The target is the KEOPS complex Pcc1-like subunit from Euryarchaeota.

Target sequence: MIKMDRKIKLKIYTPNKDIVYKALKMEIDSAPYKKTSTIFENNEDFLYLQISSKDLSALRGTFNSYMNWLKVIMENLDE

Starting nanobody, numbered sequentially rather than by an antibody scheme: QVQLQESGGGLVQAGGSLKLSCTASGLTSDRYLLGWFRQIARKKREFVASIVSIDGSTNYLDSVKGRFIISRDDAKNTLYLQMNSLKPEDTAVYYCAALVFIFDSGGRQPYFYWGQGTQVTVSS

Predicted structure:
């Protein structure tokens, strides 16, 4: 049986869309995880983030890292 | 430890210009975002402008686009904000900030560092 990638897809709505994109993109591009693949796009109305992996633990770990990074960035921009 | 020191604030008449400086020390990574924020009296601190270290890309608050220019001098580790066509509503304390990703006990983590602020007052 051929294994399929598991995916997490997010739309991120923020009043600081462009700055959040640039801050997070900087780190995503420089530190890709070996077992995961990331698509991160700055669309007109939202940021699109997709994480894919055949390894569920890797998928969860990458998602948690990105959510923590997003949390810190957004908290400092909204405060 | 990253330390940020602002300078160049002051009093200026509407329509005038000011250039703010921020000297950064302790940046041990080549991957960081530098920016300016401002706090207008009795309001939340708001984003003004940023520049990304690796590609030099910039971002601006809509109300300052075309009037403010962010730049940096890597040789001096100094961030600048050229503020032109100033308006009374630009009156605020301006803060320099740095976002840096640092490895710590929880893995690679983002940290925000803030300067102490410099007052800009635009009189009518």
């Amino acid at each position: 049986m051929i294994k399929m990638d598991r995916k997490i897809k997010l739309k991120i709505y923020t009043p600081n869309k462009d700055i959040v994109y640039k801050a997070l993109k900087m780190e995503i591009d420089s530190a890709p995880y070996k077992k995961t693949s990331t698509i991160f796009e700055n669309n007109e109305d939202f940021l699109y983030l997709q994480i894919s992996s055949k390894d569920l633990s890797a998928l969860r770990g990458t998602f948690n890292s990105y959510m923590n990074w997003l949390k810190v960035i957004m908290e400092n921009l909204d405060e | 430890q990253v330390q940020l020191q602002e300078s160049g604030g002051g009093l200026v008449q509407a329509g005038g210009s000011l250039k703010l400086s921020c000297t950064a020390s302790g940046l041990t990574s080549d991957r960081y975002l530098l920016g300016w924020f401002r706090q207008i009296a009795r309001k939340k601190r708001e984003f003004v402008a940023s520049i990304v270290s690796i590609d030099g890309s910039t971002n601006y608050l809509d109300s300052v686009k075309g009037r403010f220019i962010i730049s940096r001098d890597d040789a001096k580790n100094t961030l600048y904000l050229q503020m032109n066509s100033l308006k009374p509503e630009d009156t605020a304390v301006y803060y320099c900030a740095a976002l840096v990703f640092i490895f710590d006990s929880g893995g690679r983590q983002p940290y925000f560092y803030w300067g102490q602020g410099t007052q800009v007052t635009v009189s009518s």

All structures and binding changes described here come from computational prediction, with none measured at the bench.

## Mutant 1: CDR1 and CDR2

Arg31Lys + Leu33Arg + Val52Ser is predicted to be strongly deleterious. In the starting design, our first reference, Arg31 hydrogen-bonds to target Ser30 and the backbone of target Met26. Leu33 rests on target Ile19 and Ala23, while Val52 only grazes the target. The mutant has no reliable modelled complex. Placing a charge against a nonpolar patch at position 33 is a plausible cause, though any of the mutations could contribute.

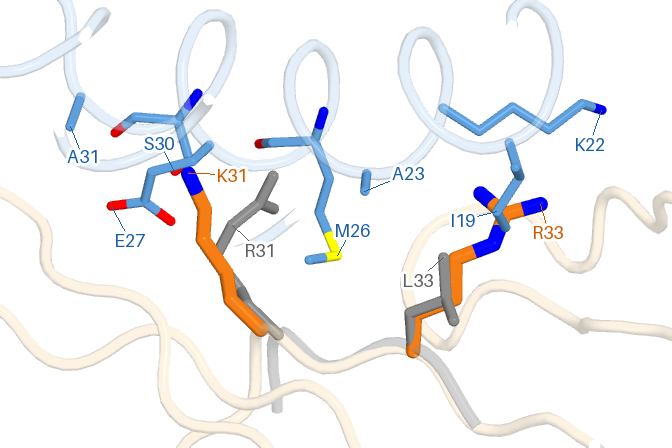
Leu33Arg and Arg31Lys are laid onto the reference pose near target Ile19, Ala23, Met26 and Ser30, with old side chains gray, new ones orange and target residues blue. Dashes in these pictures mark polar contacts in a single prediction; the discussion ignores those that don't recur across predictions.

## Mutant 2: CDR1 and CDR2

Leu33Ile + Leu34Met + Ile54Thr is predicted to be neutral. Ile33 keeps the contact with target Ala23 and exchanges target Ile19 for Met26. Thr54 settles against target Met26, which Ile54 only brushed, and position 34 makes no lasting contact with either side chain. These modest changes seem to rearrange the packing without improving it, and the reference stays.

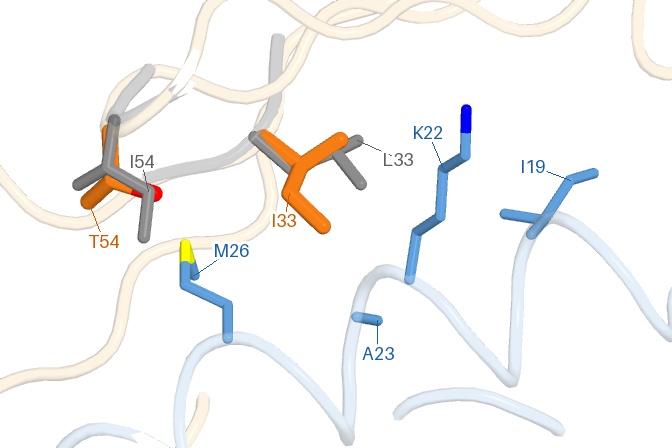
Leu33Ile and Ile54Thr are shown with target Ile19, Lys22, Ala23 and Met26.

## Mutant 3: CDR3

Arg108Ile + Phe112Trp is predicted to be beneficial. Ile108 gives up arginine's salt bridge to target Glu27, but still lies against that residue and keeps the backbone hydrogen bond to target Trp69. Phe112 touched target Asn76; Trp112 also covers target Val72 and hydrogen-bonds to its backbone, which a phenyl ring cannot do. The salt bridge therefore looks dispensable here, although the gain cannot be assigned to either mutation. This mutant becomes the reference.

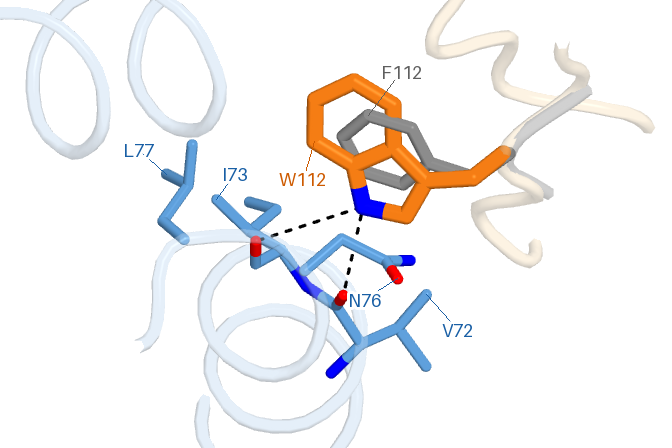
Phe112Trp is shown beside target Val72, Ile73, Asn76 and Leu77.

## Mutant 4: all three CDRs

Arg31Ser + Ile54Leu + Pro110Ser is predicted to be highly deleterious. In the reference, Arg31 lies along target Met26 and Ser30 and now forms a salt bridge with target Glu27. Ile54 contacts target Met26, and Pro110 sits on target Trp69 and Val72. No dependable pose emerges for the mutant, perhaps because small, polar serines replace neither arginine's reach nor proline's nonpolar ring.

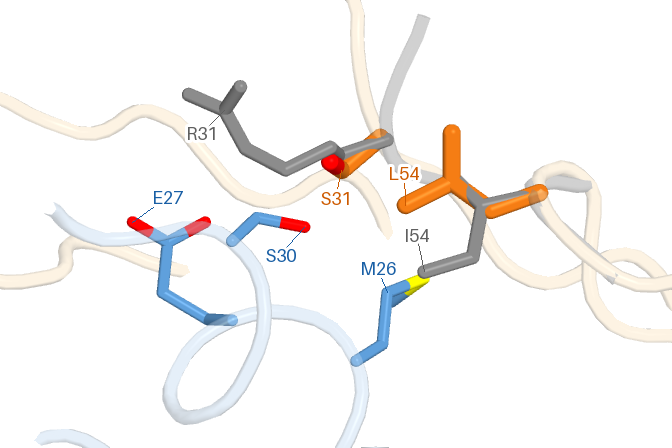
Arg31Ser and Ile54Leu are overlaid on the reference pose beside target Met26, Glu27 and Ser30.

## Mutant 5: CDR3

Phe101Leu + Pro110Arg + Trp112Phe is predicted to be strongly beneficial. Where Pro110 offered only nonpolar contact, Arg110 forms a salt bridge with target Glu27, hydrogen-bonds to the side chain and backbone of target Ser65, and lies against target Asn68 and Trp69. Arginine suits such a site because its long stem can cover a ring while its charged tip reaches polar partners.

Leu101 keeps phenylalanine's contacts with target Met26, Glu27 and Trp69. The restored Phe112 gives up target Val72 and meets target Ile73, Asn76 and Leu77. Elsewhere, Leu99 shifts from target Ile73 to Trp69 and Phe103 reaches target Ser30, while the binder's Ile108 and Gln109 lose hydrogen bonds. Arg110 is the likeliest source of the gain, but it is not tested alone. All three mutations enter the reference.

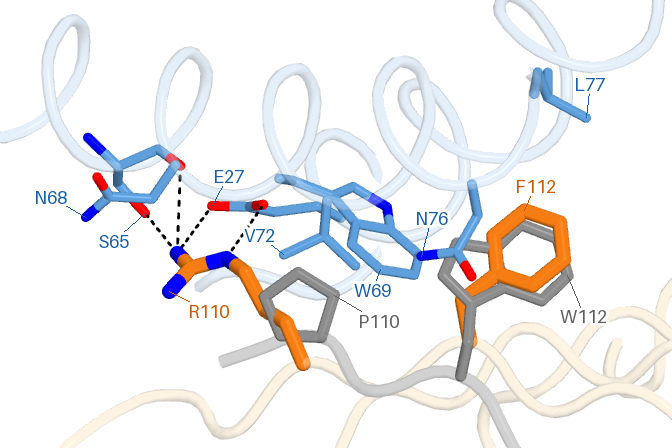
Pro110Arg and Trp112Phe are shown with target Glu27, Ser65, Asn68, Trp69, Val72, Asn76 and Leu77.

## Mutant 6: CDR1 and CDR2

Leu33Ile + Ser50Leu is predicted to be beneficial. Ser50 hardly reached target Ile19, whereas Leu50 presses against both Ile19 and Lys22 of the target. Position 33 moves from target Ile19 and Lys22 to Lys22, Ala23 and Met26. Leu99 also gains target Ile19, and Asn59 gains target Asp18. Since Leu33Ile was part of a neutral mutant earlier, Leu50 may be the main contributor, filling space that serine left open. Both mutations are carried forward.

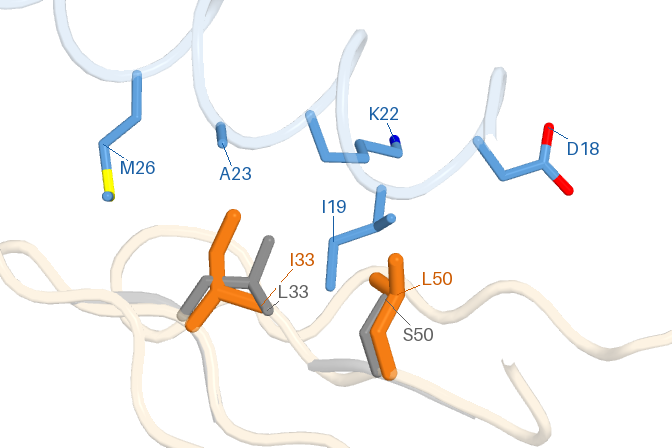
Leu33Ile and Ser50Leu are shown against target Asp18, Ile19, Lys22, Ala23 and Met26.

## Mutant 7: CDR3

For Tyr111Phe + Phe112Ser, the predicted effect is strongly deleterious. Position 111 loses only a glancing contact with target Trp69. Ser112 hydrogen-bonds to target Asn76 but abandons the ring's contacts with target Ile73 and Leu77, and the binder's Ser57 loses its hydrogen bond to target Lys22. A new polar bond is probably poor compensation for uncovering a hydrophobic patch.

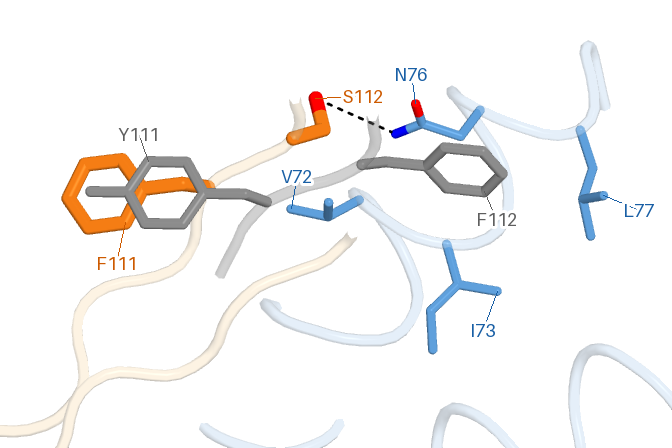
Phe112Ser and Tyr111Phe are shown with target Val72, Ile73, Asn76 and Leu77.

## Mutant 8: CDR1

Tyr32Gly + Ile33Met is predicted to be markedly deleterious. The mutated residues' own contacts do not explain this: position 32 still skims target Met26, and Met33 has the same partners as Ile33. However, Arg31 loses target Met26 and Ser30, and Val52 loses target Lys22. Replacing a large ring with flexible glycine may loosen the loop that positions Arg31.

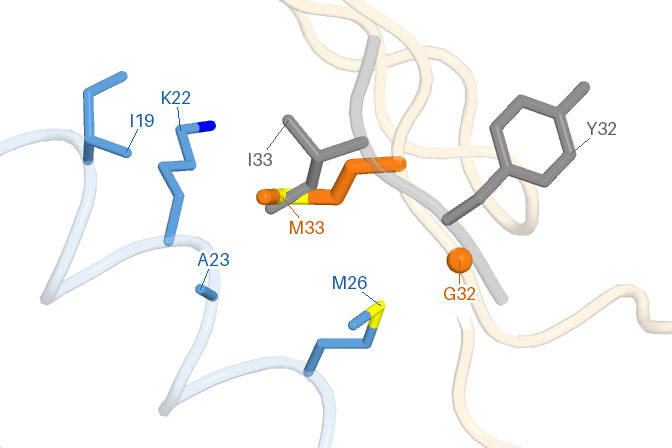
Ile33Met and Tyr32Gly are shown near target Ile19, Lys22, Ala23 and Met26.

## Mutant 9: CDR3

Leu99Phe + Leu101Ile is predicted to be deleterious by a wide margin. Leu99 spans target Ile19 and Trp69; Phe99 leaves Ile19 and spreads over target Ala23, Met26, Trp69 and Ile73. Ile101 keeps leucine's partners. Meanwhile, Phe47 loses target Ile19, Arg110 loses target Asn68, and Trp114 loses its hydrogen bond to target Asn76. A bulkier residue at the center may gain local contacts while holding the surrounding surfaces apart.

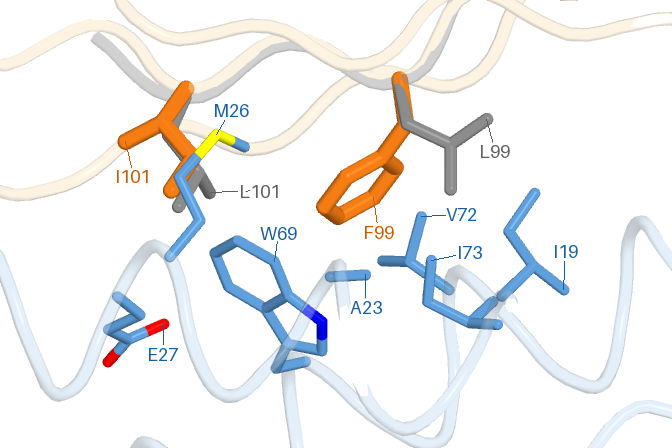
Leu99Phe and Leu101Ile are shown among target Ile19, Ala23, Met26, Glu27, Trp69 and Ile73.

## Mutant 10: CDR3

Leu99Lys + Phe103Ala is predicted to be severely deleterious. The mutant cannot be placed on the target with confidence, so only the old contacts guide us. Lysine would bring a charge between target Ile19 and Trp69, and alanine removes the ring that covers target Ser30 and Ala31. Either could be costly.

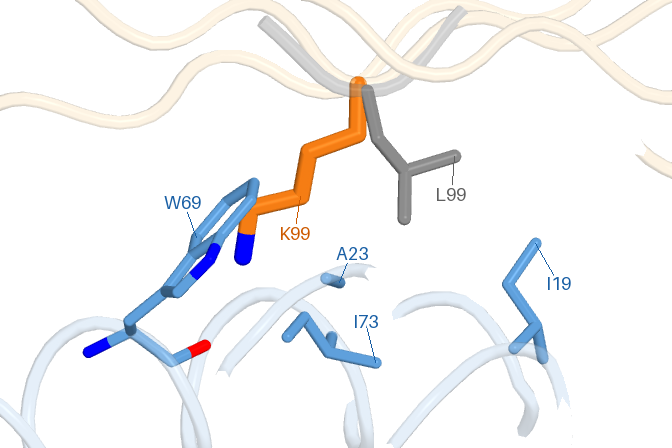
Leu99Lys is superimposed on the reference pose among target Ile19, Ala23, Trp69 and Ile73.

## Mutant 11: CDR3

The pair Phe103Tyr + Phe112Trp is predicted to be strongly deleterious. Both new rings keep their predecessors' partners, so the local contacts offer little explanation. Farther away, Arg31 loses target Met26 and Phe47 loses target Ile19, hinting at a shift in how the binder sits. Trp112 belonged to a beneficial mutant earlier, so either its effect depends on its surroundings or Tyr103 is responsible.

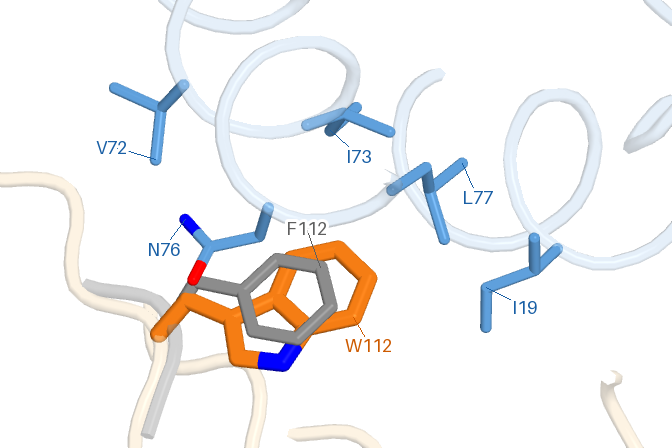
Phe112Trp is shown with target Ile19, Val72, Ile73, Asn76 and Leu77.

## Mutant 12: CDR1 and CDR3

Arg31Pro + Arg110Thr is predicted to be highly deleterious. No trustworthy complex is obtained. Proline cannot reproduce Arg31's side-chain hydrogen bonding near target Ser30, and threonine is too short and uncharged to link target Glu27 and Ser65 as Arg110 does. With both arginines gone, their separate importance remains unknown.

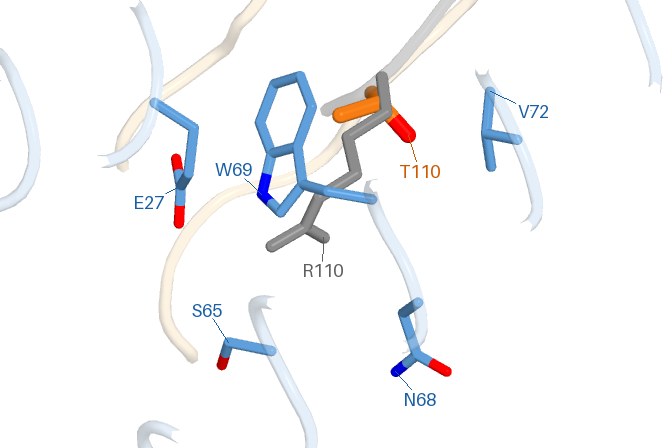
Arg110Thr is shown with target Glu27, Ser65, Asn68, Trp69 and Val72.

## Mutant 13: CDR1 and CDR3

Reverting to the starting residues with Ile33Leu + Leu101Phe is predicted to be deleterious. Leu33 keeps isoleucine's partners, while Phe101 trades target Glu27 for Ala23. Leu99 loses target Ile19 and Arg110 loses target Asn68, although Ile54 gains target Met26 and Asn59 hydrogen-bonds to target Lys22. With Arg110 and Leu50 now present, the ring may fit less well than leucine.

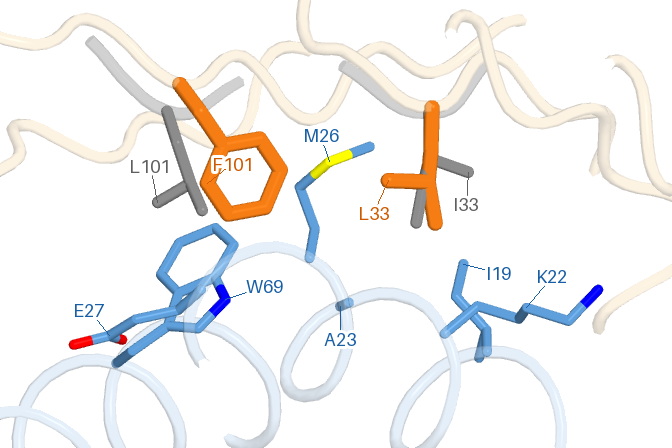
Leu101Phe and Ile33Leu are shown against target Ile19, Lys22, Ala23, Met26, Glu27 and Trp69.

## Mutant 14: CDR1 and CDR2

Ile33Val + Asn59Thr is predicted to be neutral. The shorter Val33 retains target Met26 but no longer firmly contacts target Lys22 or Ala23, and Thr59 takes asparagine's place against target Asp18. Leu99 gains target Ile73, while Trp114 loses its hydrogen bond to target Asn76. These small changes appear to balance, and the reference is kept.

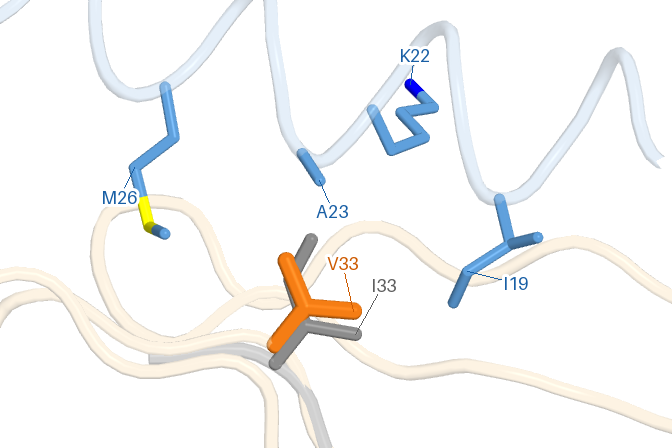
Ile33Val is shown facing target Ile19, Lys22, Ala23 and Met26.

## Mutant 15: CDR3

Leu99Phe + Leu101Ile + Phe103Lys is predicted to be strongly deleterious. Phe99 contacts target Ala23 instead of Ile19 and Trp69, and Ile101 also loses target Trp69. Lys103 replaces the ring's packing with a hydrogen bond to the backbone of target Ser30. The first two mutations already fared poorly in mutant 9, so we learn only that lysine does not rescue them.

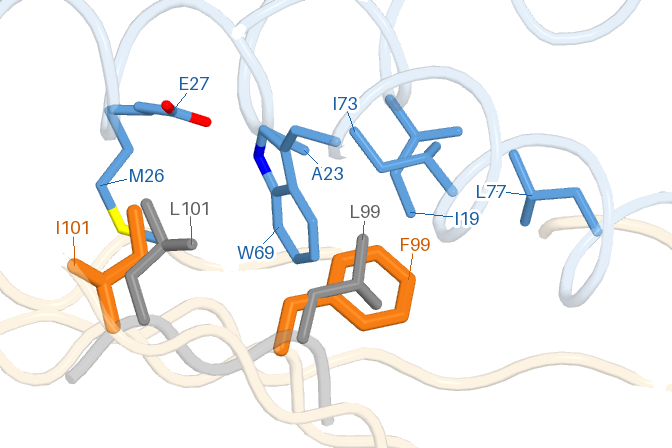
Leu99Phe and Leu101Ile are shown near target Ile19, Ala23, Met26, Glu27, Trp69 and Ile73.

## Mutant 16: CDR1 and CDR3

A large deleterious effect is predicted for Arg31Met + Arg110Tyr. The mutant's placement is too uncertain to read contacts from. Both replacements are large, but methionine is a poor hydrogen-bond partner for target Ser30, and tyrosine cannot form a salt bridge with target Glu27. This suggests that bulk alone does not substitute for the pair of arginines.

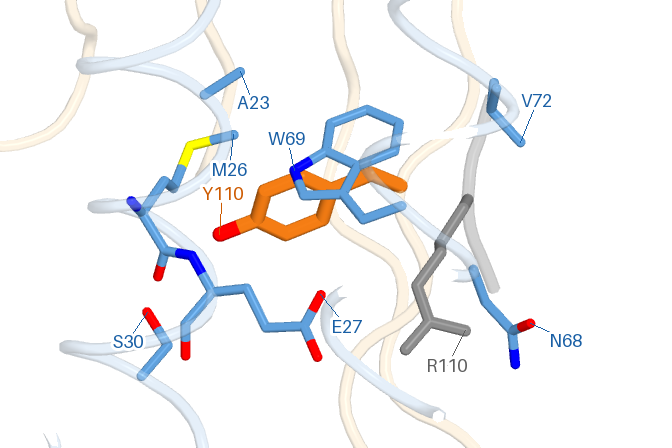
Arg110Tyr is laid onto the reference pose near target Glu27, Asn68, Trp69 and Val72.

## Mutant 17: CDR2 and CDR3

Ser57Gly + Leu99Tyr is predicted to be markedly deleterious. Gly57 loses serine's hydrogen bond to target Lys22. Tyr99 leaves target Ile19 and Trp69 for Ala23, Met26, Glu27 and Ile73, and hydrogen-bonds to target Glu27. Neighboring Leu101 loses target Trp69, and Arg31 loses target Met26. As with phenylalanine, a ring at position 99 may disturb more than it adds, though the missing serine could matter too.

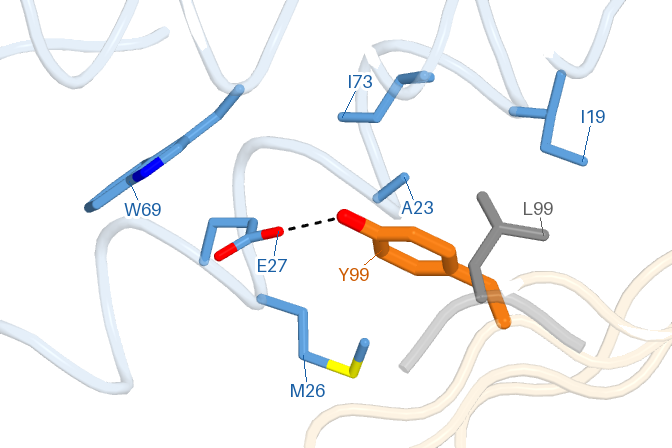
Leu99Tyr is shown among target Ile19, Ala23, Met26, Glu27, Trp69 and Ile73.

## Mutant 18: CDR1 and CDR3

Ile33Val + Leu101Phe is predicted to be strongly deleterious. Val33 makes only faint contact with the target. As in mutant 13, Phe101 swaps target Glu27 for Ala23, and Arg110 loses target Asn68. The two mutants differ only at position 33, and valine brings the larger drop. Valine thus seems tolerable beside Leu101, as in mutant 14, but too small in combination with Phe101.

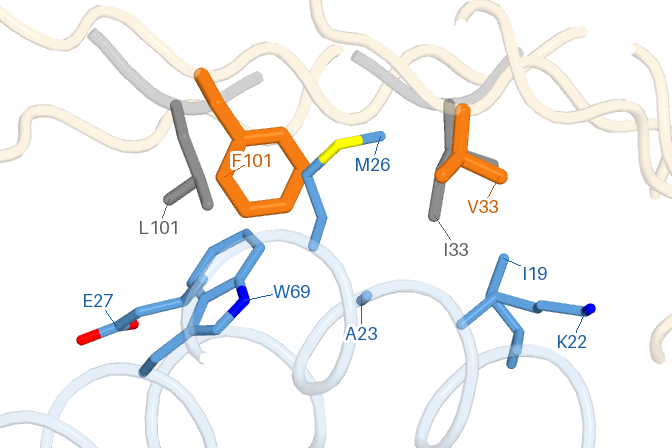
Leu101Phe and Ile33Val are shown with target Ile19, Lys22, Ala23, Met26, Glu27 and Trp69.

## Mutant 19: CDR2 and CDR3

Asn59Tyr + Ile108Asn + Arg110Leu is predicted to be highly deleterious. Tyr59 moves from target Asp18 to Lys22, which Leu50 no longer contacts, and Asn108 scarcely reaches target Glu27. Leu110 rests on target Trp69 and Val72, as proline once did, without the bonds to target Glu27 and Ser65. Losing that polar network probably contributes, although the other mutations may share the cost.

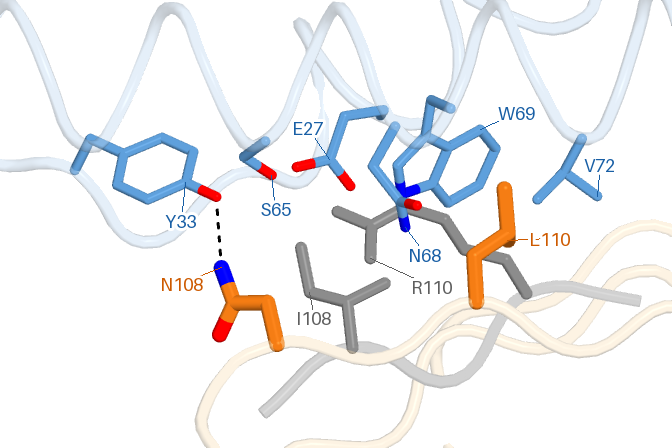
Arg110Leu and Ile108Asn are shown near target Glu27, Tyr33, Ser65, Asn68, Trp69 and Val72.

## The resulting design

The best design overall is mutant 6, which differs from the start by Leu33Ile + Ser50Leu + Phe101Leu + Arg108Ile + Pro110Arg. Its interface is modelled with confidence, and its predicted binding is far better than that of the starting nanobody.

Final sequence: QVQLQESGGGLVQAGGSLKLSCTASGLTSDRYILGWFRQIARKKREFVALIVSIDGSTNYLDSVKGRFIISRDDAKNTLYLQMNSLKPEDTAVYYCAALVLIFDSGGIQRYFYWGQGTQVTVSS

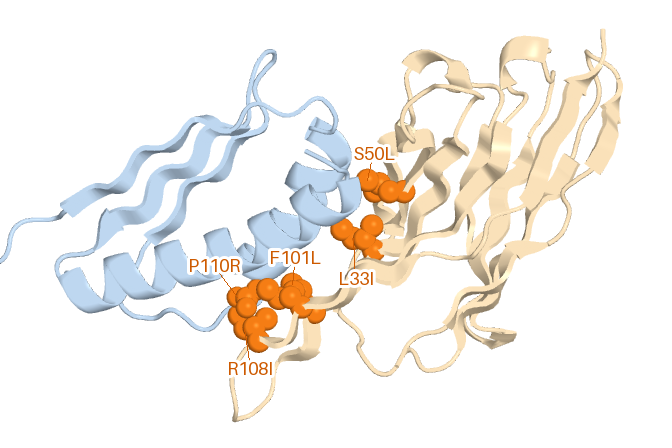
The final complex is shown with the target in pale blue, the binder in pale orange and the side chains that differ from the start as orange spheres.

## What this target wants from a binder

The predictions favor medium-sized aliphatic side chains over the target's helical surface: Ile33 against target Lys22, Ala23 and Met26, Leu50 against target Ile19 and Lys22, and Leu99 and Leu101 around target Trp69. Phe112 covers target Ile73 and Leu77, Phe103 covers target Ser30 and Ala31, and the framework's Phe37 and Phe47 add hydrophobic contact with target Ile19.

Beside this core, they favor long hydrogen-bond donors. Arg110 links target Glu27 to Ser65 while lying against target Trp69, and Arg31 reaches target Ser30. Position 108 can be nonpolar, and conservative changes at positions 34, 54 and 59 appear tolerable.

The predictions disfavor charges at positions 33 and 99, rings at 99 and, in the final background, at 101, a small polar residue at 112, glycine at 32, and loss of Arg31 or Arg110. Because every mutant combines mutations, these preferences are inferred from patterns across mutants rather than established one residue at a time.